# Shaping a nanobody for a UPF0102 protein

A protein surface that mixes charged and oily side chains poses a chemical problem. A binder gains by covering the oily ones, but it must compensate each polar group that it strips of water. Our target, the UPF0102 protein AU468_06085 from Alkalispirochaeta, contains plenty of both kinds.

The target sequence, possibly a single domain, is: MKSTHRKGQEGEARAVAWLEEKGCQILARNFRCRAGEVDIVGEEGGTILFVEVKAWRVFPEDALERALGPRKQGRITGAARVFLQKNPQFRDRSLRFDVICIDQGAGTVRHIQGAFEAACPE

The starting nanobody is: QVQLVESGGGLVQPGGSLRLSCAASGFTSRFDALGWFRQDPGKEREFVAALLWGGRDTAYADSVKGRFTISRDNAKNTLYLQMNNPKPEDTAVYYCARLRPLVPWSSENAPTYWGQGTQVTVSS

The predicted pose of the binder on its target:
């Protein structure tokens, strides 16, 4: 079903536009590797951002905390490690793991900065 | 247990300034939205301002834009409302409140919870 992929692409595009409006430079989208995945990699004020996008039509407050469980955090962290290995020019930068939440009905965008710390796999 | 305790209310002259504080005890998540509502006796509560605790998102009611500033101090776990150039119509009980993060922050969207309030009176 293409509607699920289309919804994900629309949510990601909305998050990218929002980040760019705030001065963030987008370094990668949909970065995937065997160790994990992350929706957006960006740069803001010398910090490299690894951003997960969550888009819901109805968002109970507790659903956000459940959506970012340890397994998901580990996959985002794994993707971040591979991204930095492939881009050593960023190795000395501060890193941050963020979430952008989008209410698809109202179009509200919330950017949670530092939503979790890196989950060290080993 | 999250608790919200307001302080800093009182009498202020028009054109002066006043800073309200809200001590958030128990826990404040980066996913929380916190803000200020106000209420005159016999009237519905009115949204004043809100911010996302873990980000830079803010919102203000049109009636206070440019005069009031919401801010936070993460080390003290405290939310502030700086009230510059207050007017007599700003007289109200001000409530620190927890809001749903993904709904528009406005008078139409009730806070999930609020404190006991602090009185601000702007002399006429």
């Amino acid at each position: 079903m293409k509607s699920t992929h289309r919804k994900g692409q629309e949510g990601e595009a909305r998050a990218v536009a929002w980040l760019e409006e705030k001065g963030c430079q987008i370094l990668a989208r949909n970065f995937r590797c065997r160790a994990g995945e992350v929706d957006i990699v960006g740069e803001e004020g010398g910090t490299i951002l690894f951003v997960e996008v969550k888009a819901w039509r109805v968002f109970p407050e507790d659903a956000l905390e459940r959506a970012l469980g340890p397994r998901k955090q580990g996959r985002i962290t794994g993707a971040a490690r591979v991204f930095l290995q492939k881009n050593p020019q960023f190795r000395d930068r501060s890193l941050r793991f963020d979430v952008i939440c989008i209410d698809q009905g109202a179009g509200t965008v919330r950017h949670i900065q530092g939503a979790f710390e890196a989950a060290c796999p080993e | 247990q999250v608790q919200l305790v307001e302080s800093g209310g009182g009498l202020v002259q028009p054109g002066g300034s006043l800073r309200l504080s809200c001590a958030a005890s128990g826990f404040t998540s980066r996913f929380d939205a916190l803000g200020w509502f106000r209420q005159d006796p016999g009237k519905e509560r009115e949204f004043v301002a809100a911010l996302l605790w873990g980000g830079r998102d803010t919102a203000y009611a049109d009636s206070v834009k440019g005069r009031f500033t919401i801010s936070r101090d993460n080390a003290k776990n405290t939310l502030y409302l700086q009230m510059n150039n207050p007017k007599p119509e700003d007289t109200a009980v001000y409530y620190c409140a927890r809001l749903r993060p993904l709904v528009p922050w406005s008078s139409e969207n009730a806070p999930t919870y609020w404190g006991q309030g602090t009185q601000v009176t702007v002399s006429s």

Numbering runs sequentially along each chain and follows no antibody scheme. All structures and effects on binding are computed, reflecting how a structure prediction model judges the interface, and none is measured.

Each variant makes one edit to the template, the best design so far, in one of the nanobody's three binding loops, CDR1 to CDR3. The starting design has no reliably modelled placement on the target.

## The CDR3 and CDR2 loops

Suppose the template acquires Pro101 to Leu in CDR3: which way would binding move? Downward, the prediction says. Leucine frees a backbone that proline restrains, but neither design docks convincingly, so no contact explains the drop.

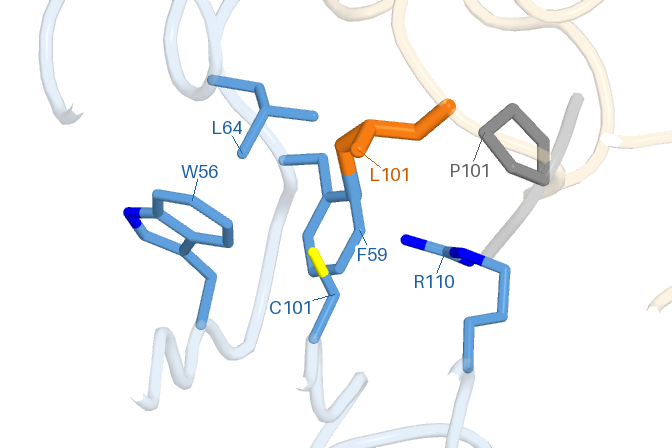
Pro101 to Leu near target Trp56, Phe59, Leu64, Cys101 and Arg110, with the old side chain gray, the new one orange and target residues blue. The close-ups each come from a single predicted structure, whose polar contacts are dashed; a bond that most other predictions lack is treated as absent in the text.

Does Arg100 to Lys, next door in CDR3, bring stronger binding? No, predicted binding roughly matches the template's. The positive charge survives the swap, and the placement stays uncertain.

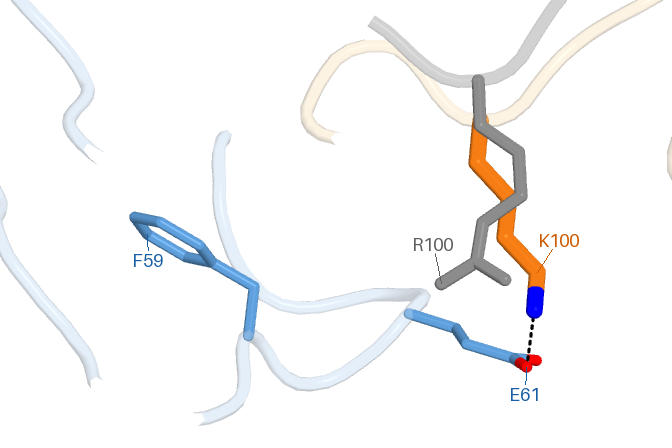
Arg100 to Lys, with target Phe59 and Glu61.

Is Gly55 to Trp, in CDR2, an upgrade? No, it is a predicted downgrade. The largest side chain replaces a lone hydrogen, yet no dependable interface emerges.

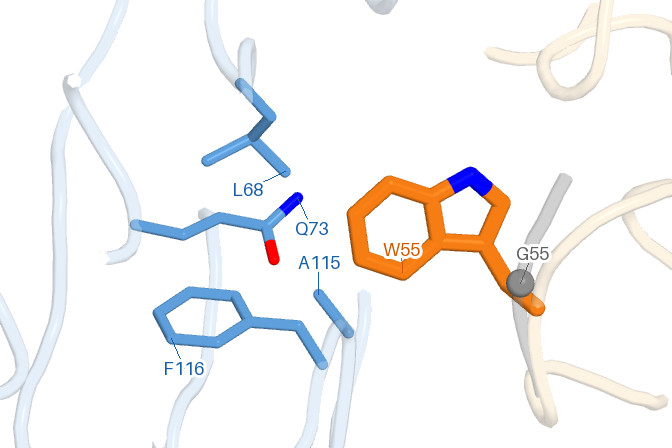
Gly55 to Trp near target Leu68, Gln73, Ala115 and Phe116, with the old binder laid onto the new pose.

Is Pro101 to Glu, back in CDR3, bad news for binding? Yes, computed binding suffers. The loop trades a rigid ring for a negative charge, with no trustworthy pose to show it a partner.

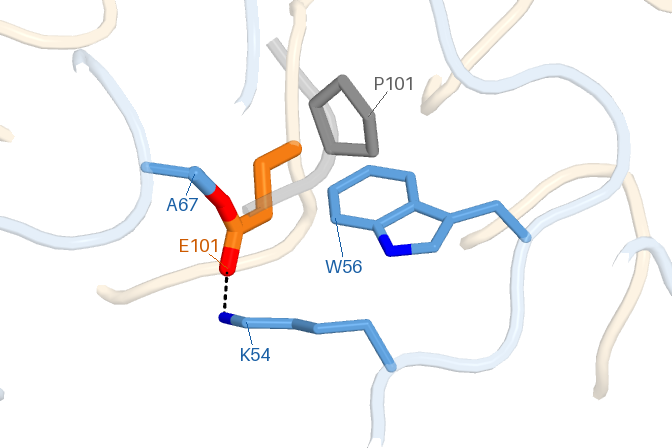
Pro101 to Glu near target Lys54, Trp56 and Ala67, with the old binder overlaid on the new pose.

If a variant with Leu52 to Ser in CDR2 were built, would it beat the template? Probably not; it is expected to fall short. Serine offers less oily surface, though both poses are too doubtful to show whether that matters.

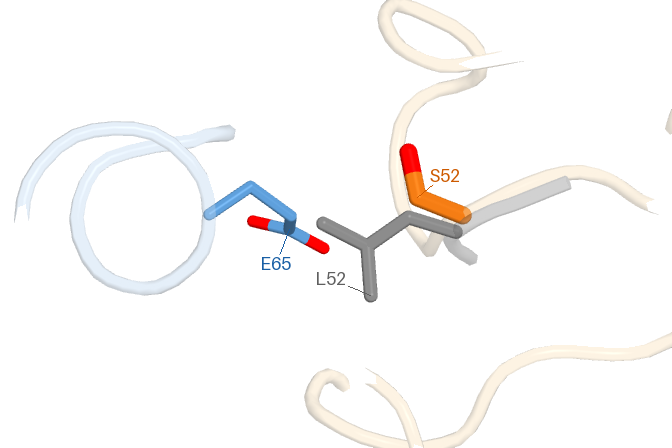
Leu52 to Ser near target Glu65, with the old binder laid onto the new pose.

Which way would binding go with Arg98 to Asn, at the base of CDR3? Most likely down, by the model's account. A long, charged side chain becomes short and neutral, and the nanobody remains unsettled.

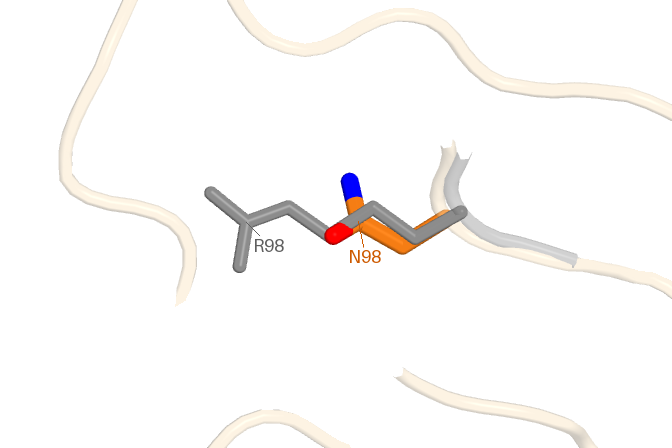
Arg98 to Asn, with the old binder overlaid on the new pose and no target residue close enough to draw.

Does Gly55 to Asn strengthen binding? No, predicted binding weakens, again without a credible pose. Since tryptophan also loses here, this part of CDR2 may need glycine's freedom to bend.

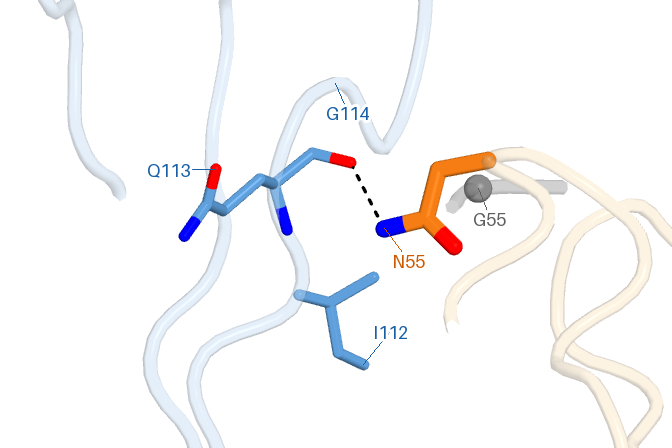
Gly55 to Asn near target Ile112, Gln113 and Gly114, with the old binder laid onto the new pose.

Is Arg100 to Phe an upgrade? No, the model makes it a downgrade. Lysine is tolerated where this neutral ring is not, which suggests a preference for positive charge, although no reliable contacts confirm it.

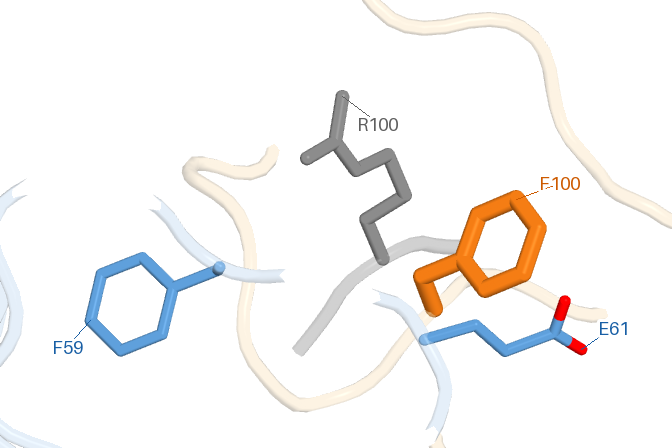
Arg100 to Phe, with target Phe59 and Glu61.

## The flank of CDR2 and the middle of CDR3

Is Asp57 to Thr, in CDR2, bad news? Yes, binding is predicted to suffer. The edit removes a negative charge and leaves the docking unresolved.

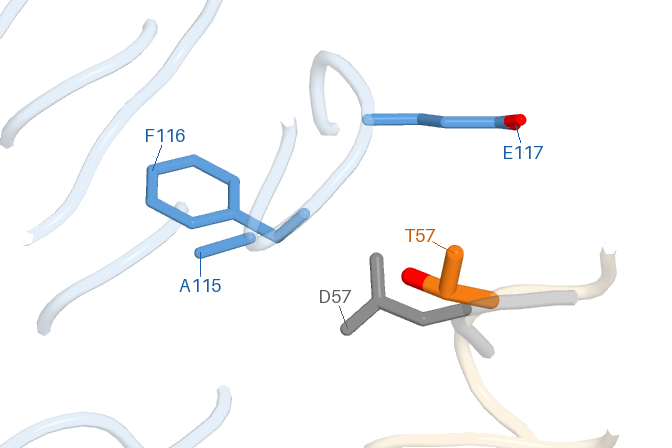
Asp57 to Thr near target Ala115, Phe116 and Glu117, with the old binder overlaid on the new pose.

Would a variant with Pro101 to Ile outdo the template? Probably not; its computed binding falls short, and its placement is unclear. Like leucine and glutamate, isoleucine does worse than proline, perhaps because the ring helps organize this version of CDR3.

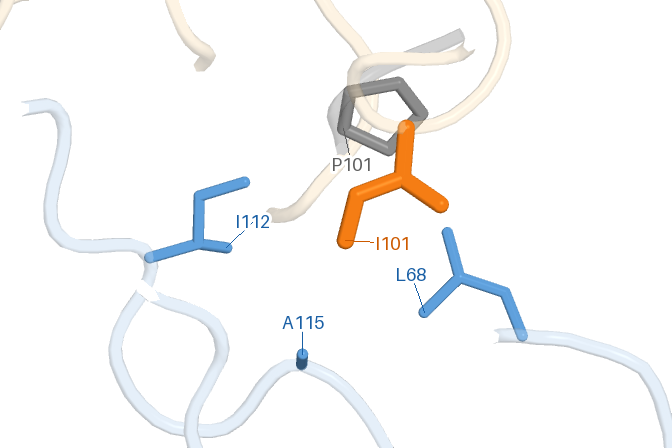
Pro101 to Ile near target Leu68, Ile112 and Ala115, with the old binder laid onto the new pose.

If the template takes on Asp57 to Tyr, where does binding head? Downward, according to the prediction. Both neutral replacements lose, so the charge may be useful, but the poses are too uncertain to say how.

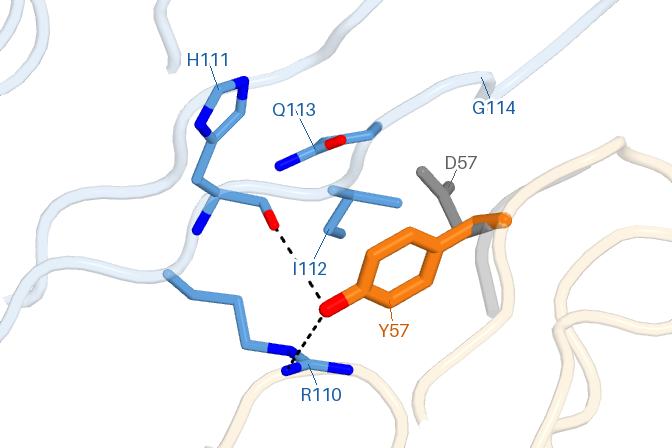
Asp57 to Tyr near target Arg110, His111, Ile112, Gln113 and Gly114, with the old binder overlaid on the new pose.

Does Leu102 to Met, in CDR3, bring stronger binding? Yes, predicted binding is far stronger, and this variant becomes the template. Where the leucine had no dependable contacts, the binder's Met102 nestles against target Phe59, Leu64, Cys101, Ile102, Asp103, Thr108 and Arg110. Its backbone also forms a hydrogen bond with Thr108.

Both side chains are hydrophobic, so the likely difference is shape. Leucine forks, while methionine is longer, unbranched and flexible, and may thread between the target's residues more easily.

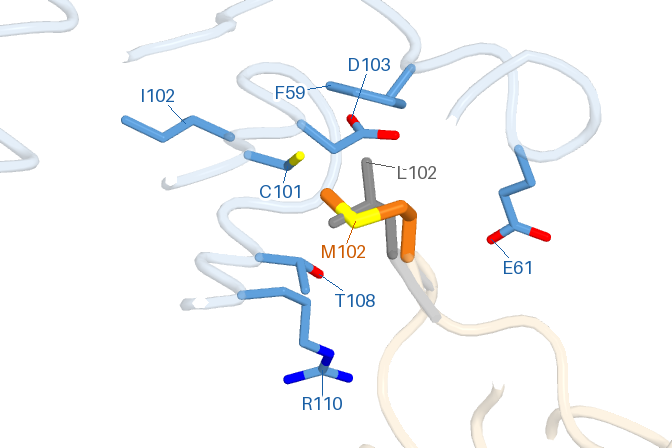
Leu102 to Met among target Phe59, Glu61, Cys101, Ile102, Asp103, Thr108 and Arg110.

## CDR2 and CDR1

Is Arg56 to Ile, in CDR2, an upgrade on the Met102 template? No, it is a large predicted downgrade. The binder's arginine forms a salt bridge with target Glu44, while lying near the like charge of target Arg96. Isoleucine gives up both and rests against target Trp18. Apparently an oily contact and relief from repulsion cannot replace what arginine supplies.

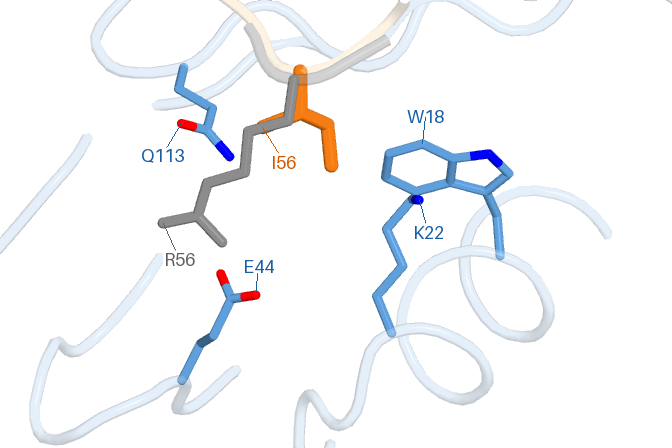
Arg56 to Ile, with target Trp18, Lys22, Glu44 and Gln113.

Is Gly54 to Asn, also in CDR2, bad news? Yes, modelled binding suffers badly. The glycine's backbone makes a hydrogen bond to the backbone of target Gln113, whereas the asparagine variant has no reliable pose at all. Such a close approach of two main chains plausibly leaves little room for a side chain.

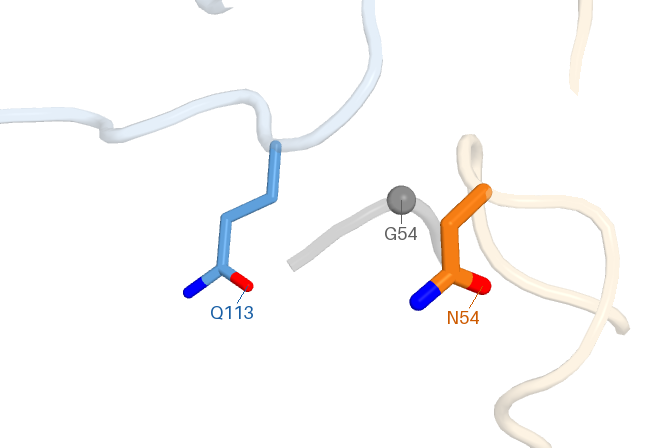
Gly54 to Asn, with target Gln113.

Would a variant with Thr28 to Ser, in CDR1, beat the template? Probably not; it is predicted to fall far short. The threonine has no consistent contact with the target, yet removing one methyl group leaves the whole placement in doubt. The contacts do not explain this, though an effect on loop shape is possible.

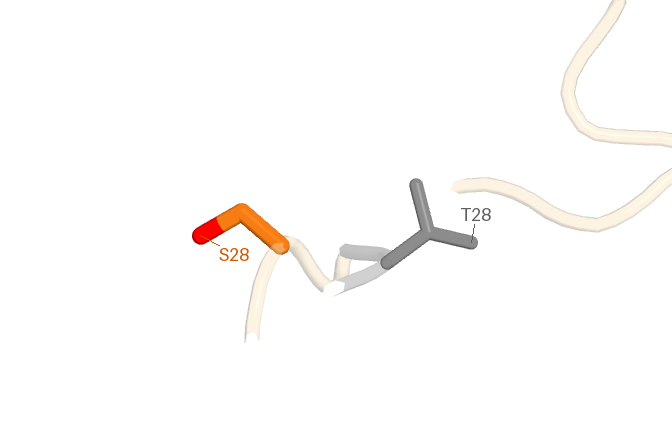
Thr28 to Ser, with the variant laid onto the earlier design's pose and no target residue close enough to draw.

## CDR3 beside the target's Arg110

Suppose the template, now carrying Met102, acquires Pro101 to Leu: which way would binding move? Upward, the prediction says, and this variant becomes the template. The binder's proline touches target Glu61 and Leu64 and makes a backbone hydrogen bond to target Arg110. Leucine keeps that bond and shifts its packing to Arg110, whose long hydrocarbon stem can suit an oily neighbor.

There are costs elsewhere. The binder's Leu52 and Asp57 stop touching Arg110, and Asp57 loses a hydrogen bond to the backbone of target His111. Recall, too, that this same edit loses in the starting design. Leucine seems to help only once Met102 holds the loop in place.

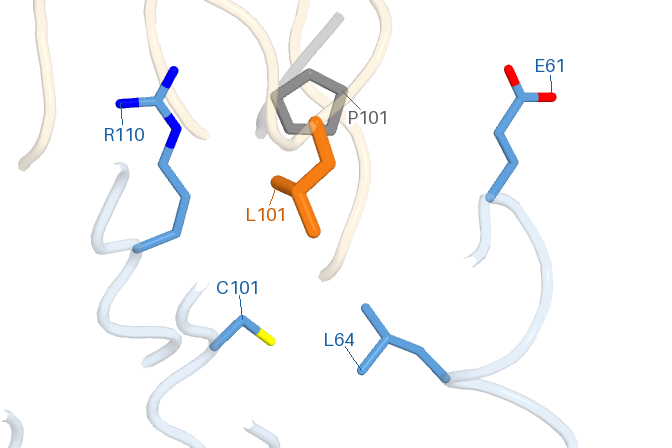
Pro101 to Leu, with target Glu61, Leu64, Cys101 and Arg110.

Does Val103 to Gly, in CDR3, bring stronger binding? No, predicted binding weakens sharply. The binder's valine makes a backbone hydrogen bond to target Arg110, while glycine loses it and only grazes target Asp103 and Thr108. The binder's Arg56 also leaves the vicinity of target Arg96, with no net benefit. Valine's branching probably keeps the backbone in a shape that can form the bond.

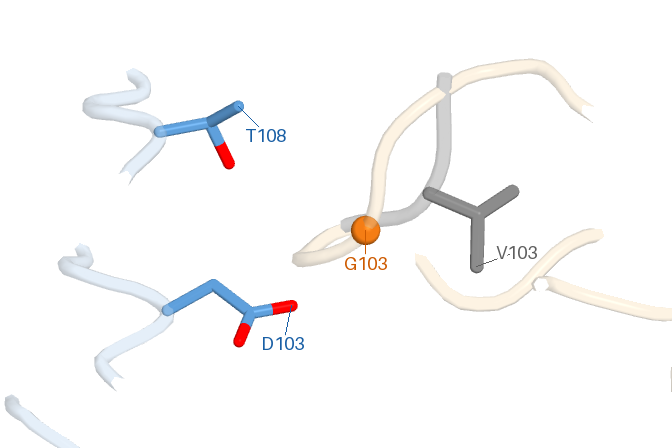
Val103 to Gly, with target Asp103 and Thr108.

## The whole interface

The best design carries Leu102 to Met and Pro101 to Leu. It is predicted to bind far better than the start, although confidence in its interface is only moderate.

Its sequence is: QVQLVESGGGLVQPGGSLRLSCAASGFTSRFDALGWFRQDPGKEREFVAALLWGGRDTAYADSVKGRFTISRDNAKNTLYLQMNNPKPEDTAVYYCARLRLMVPWSSENAPTYWGQGTQVTVSS

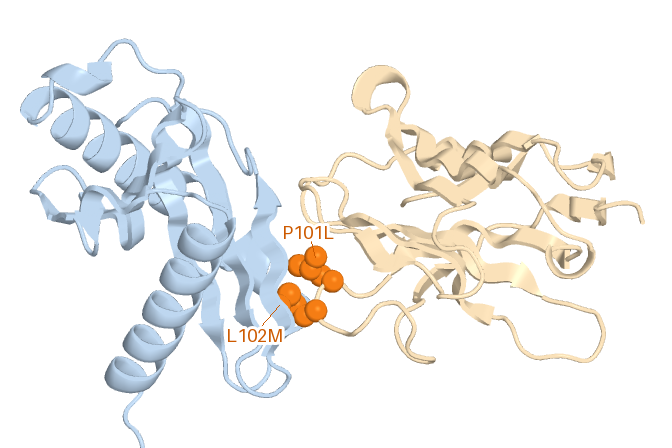
The final complex, with the target pale blue, the binder pale orange and the side chains that differ from the start as orange spheres.

The predictions favor a CDR3 that lies against the target's strand around Thr108 and Arg110. Binder position 102 wants a flexible, unbranched hydrophobic side chain, reaching target Phe59 and Cys101 through Asp103. With methionine there, leucine is favored at 101. The binder's Leu101 and Val103 make backbone hydrogen bonds to Arg110, and its Trp105 leans on the same residue. Binder position 100, beside target Glu61, seems to prefer a positive side chain.

Further along, the modelled binder meets target Gln113 through the backbone of Gly54 and through Arg56. Arginine is favored over isoleucine there, though its salt bridge to Glu44 no longer appears in the final model. The binder's Leu52 covers target Ile112. In CDR1, Phe31 sits against target Leu64, Leu68, Val99 and Ile112, and Arg30 makes a hydrogen bond to the backbone of target Gly114, but no variant tests those two binder positions.

The predictions argue most strongly against asparagine at binder position 54, isoleucine at 56, glycine at 103 and serine at 28. With less structural support, they also favor leaving the binder's Leu52, Gly55, Asp57 and Arg98 as they are.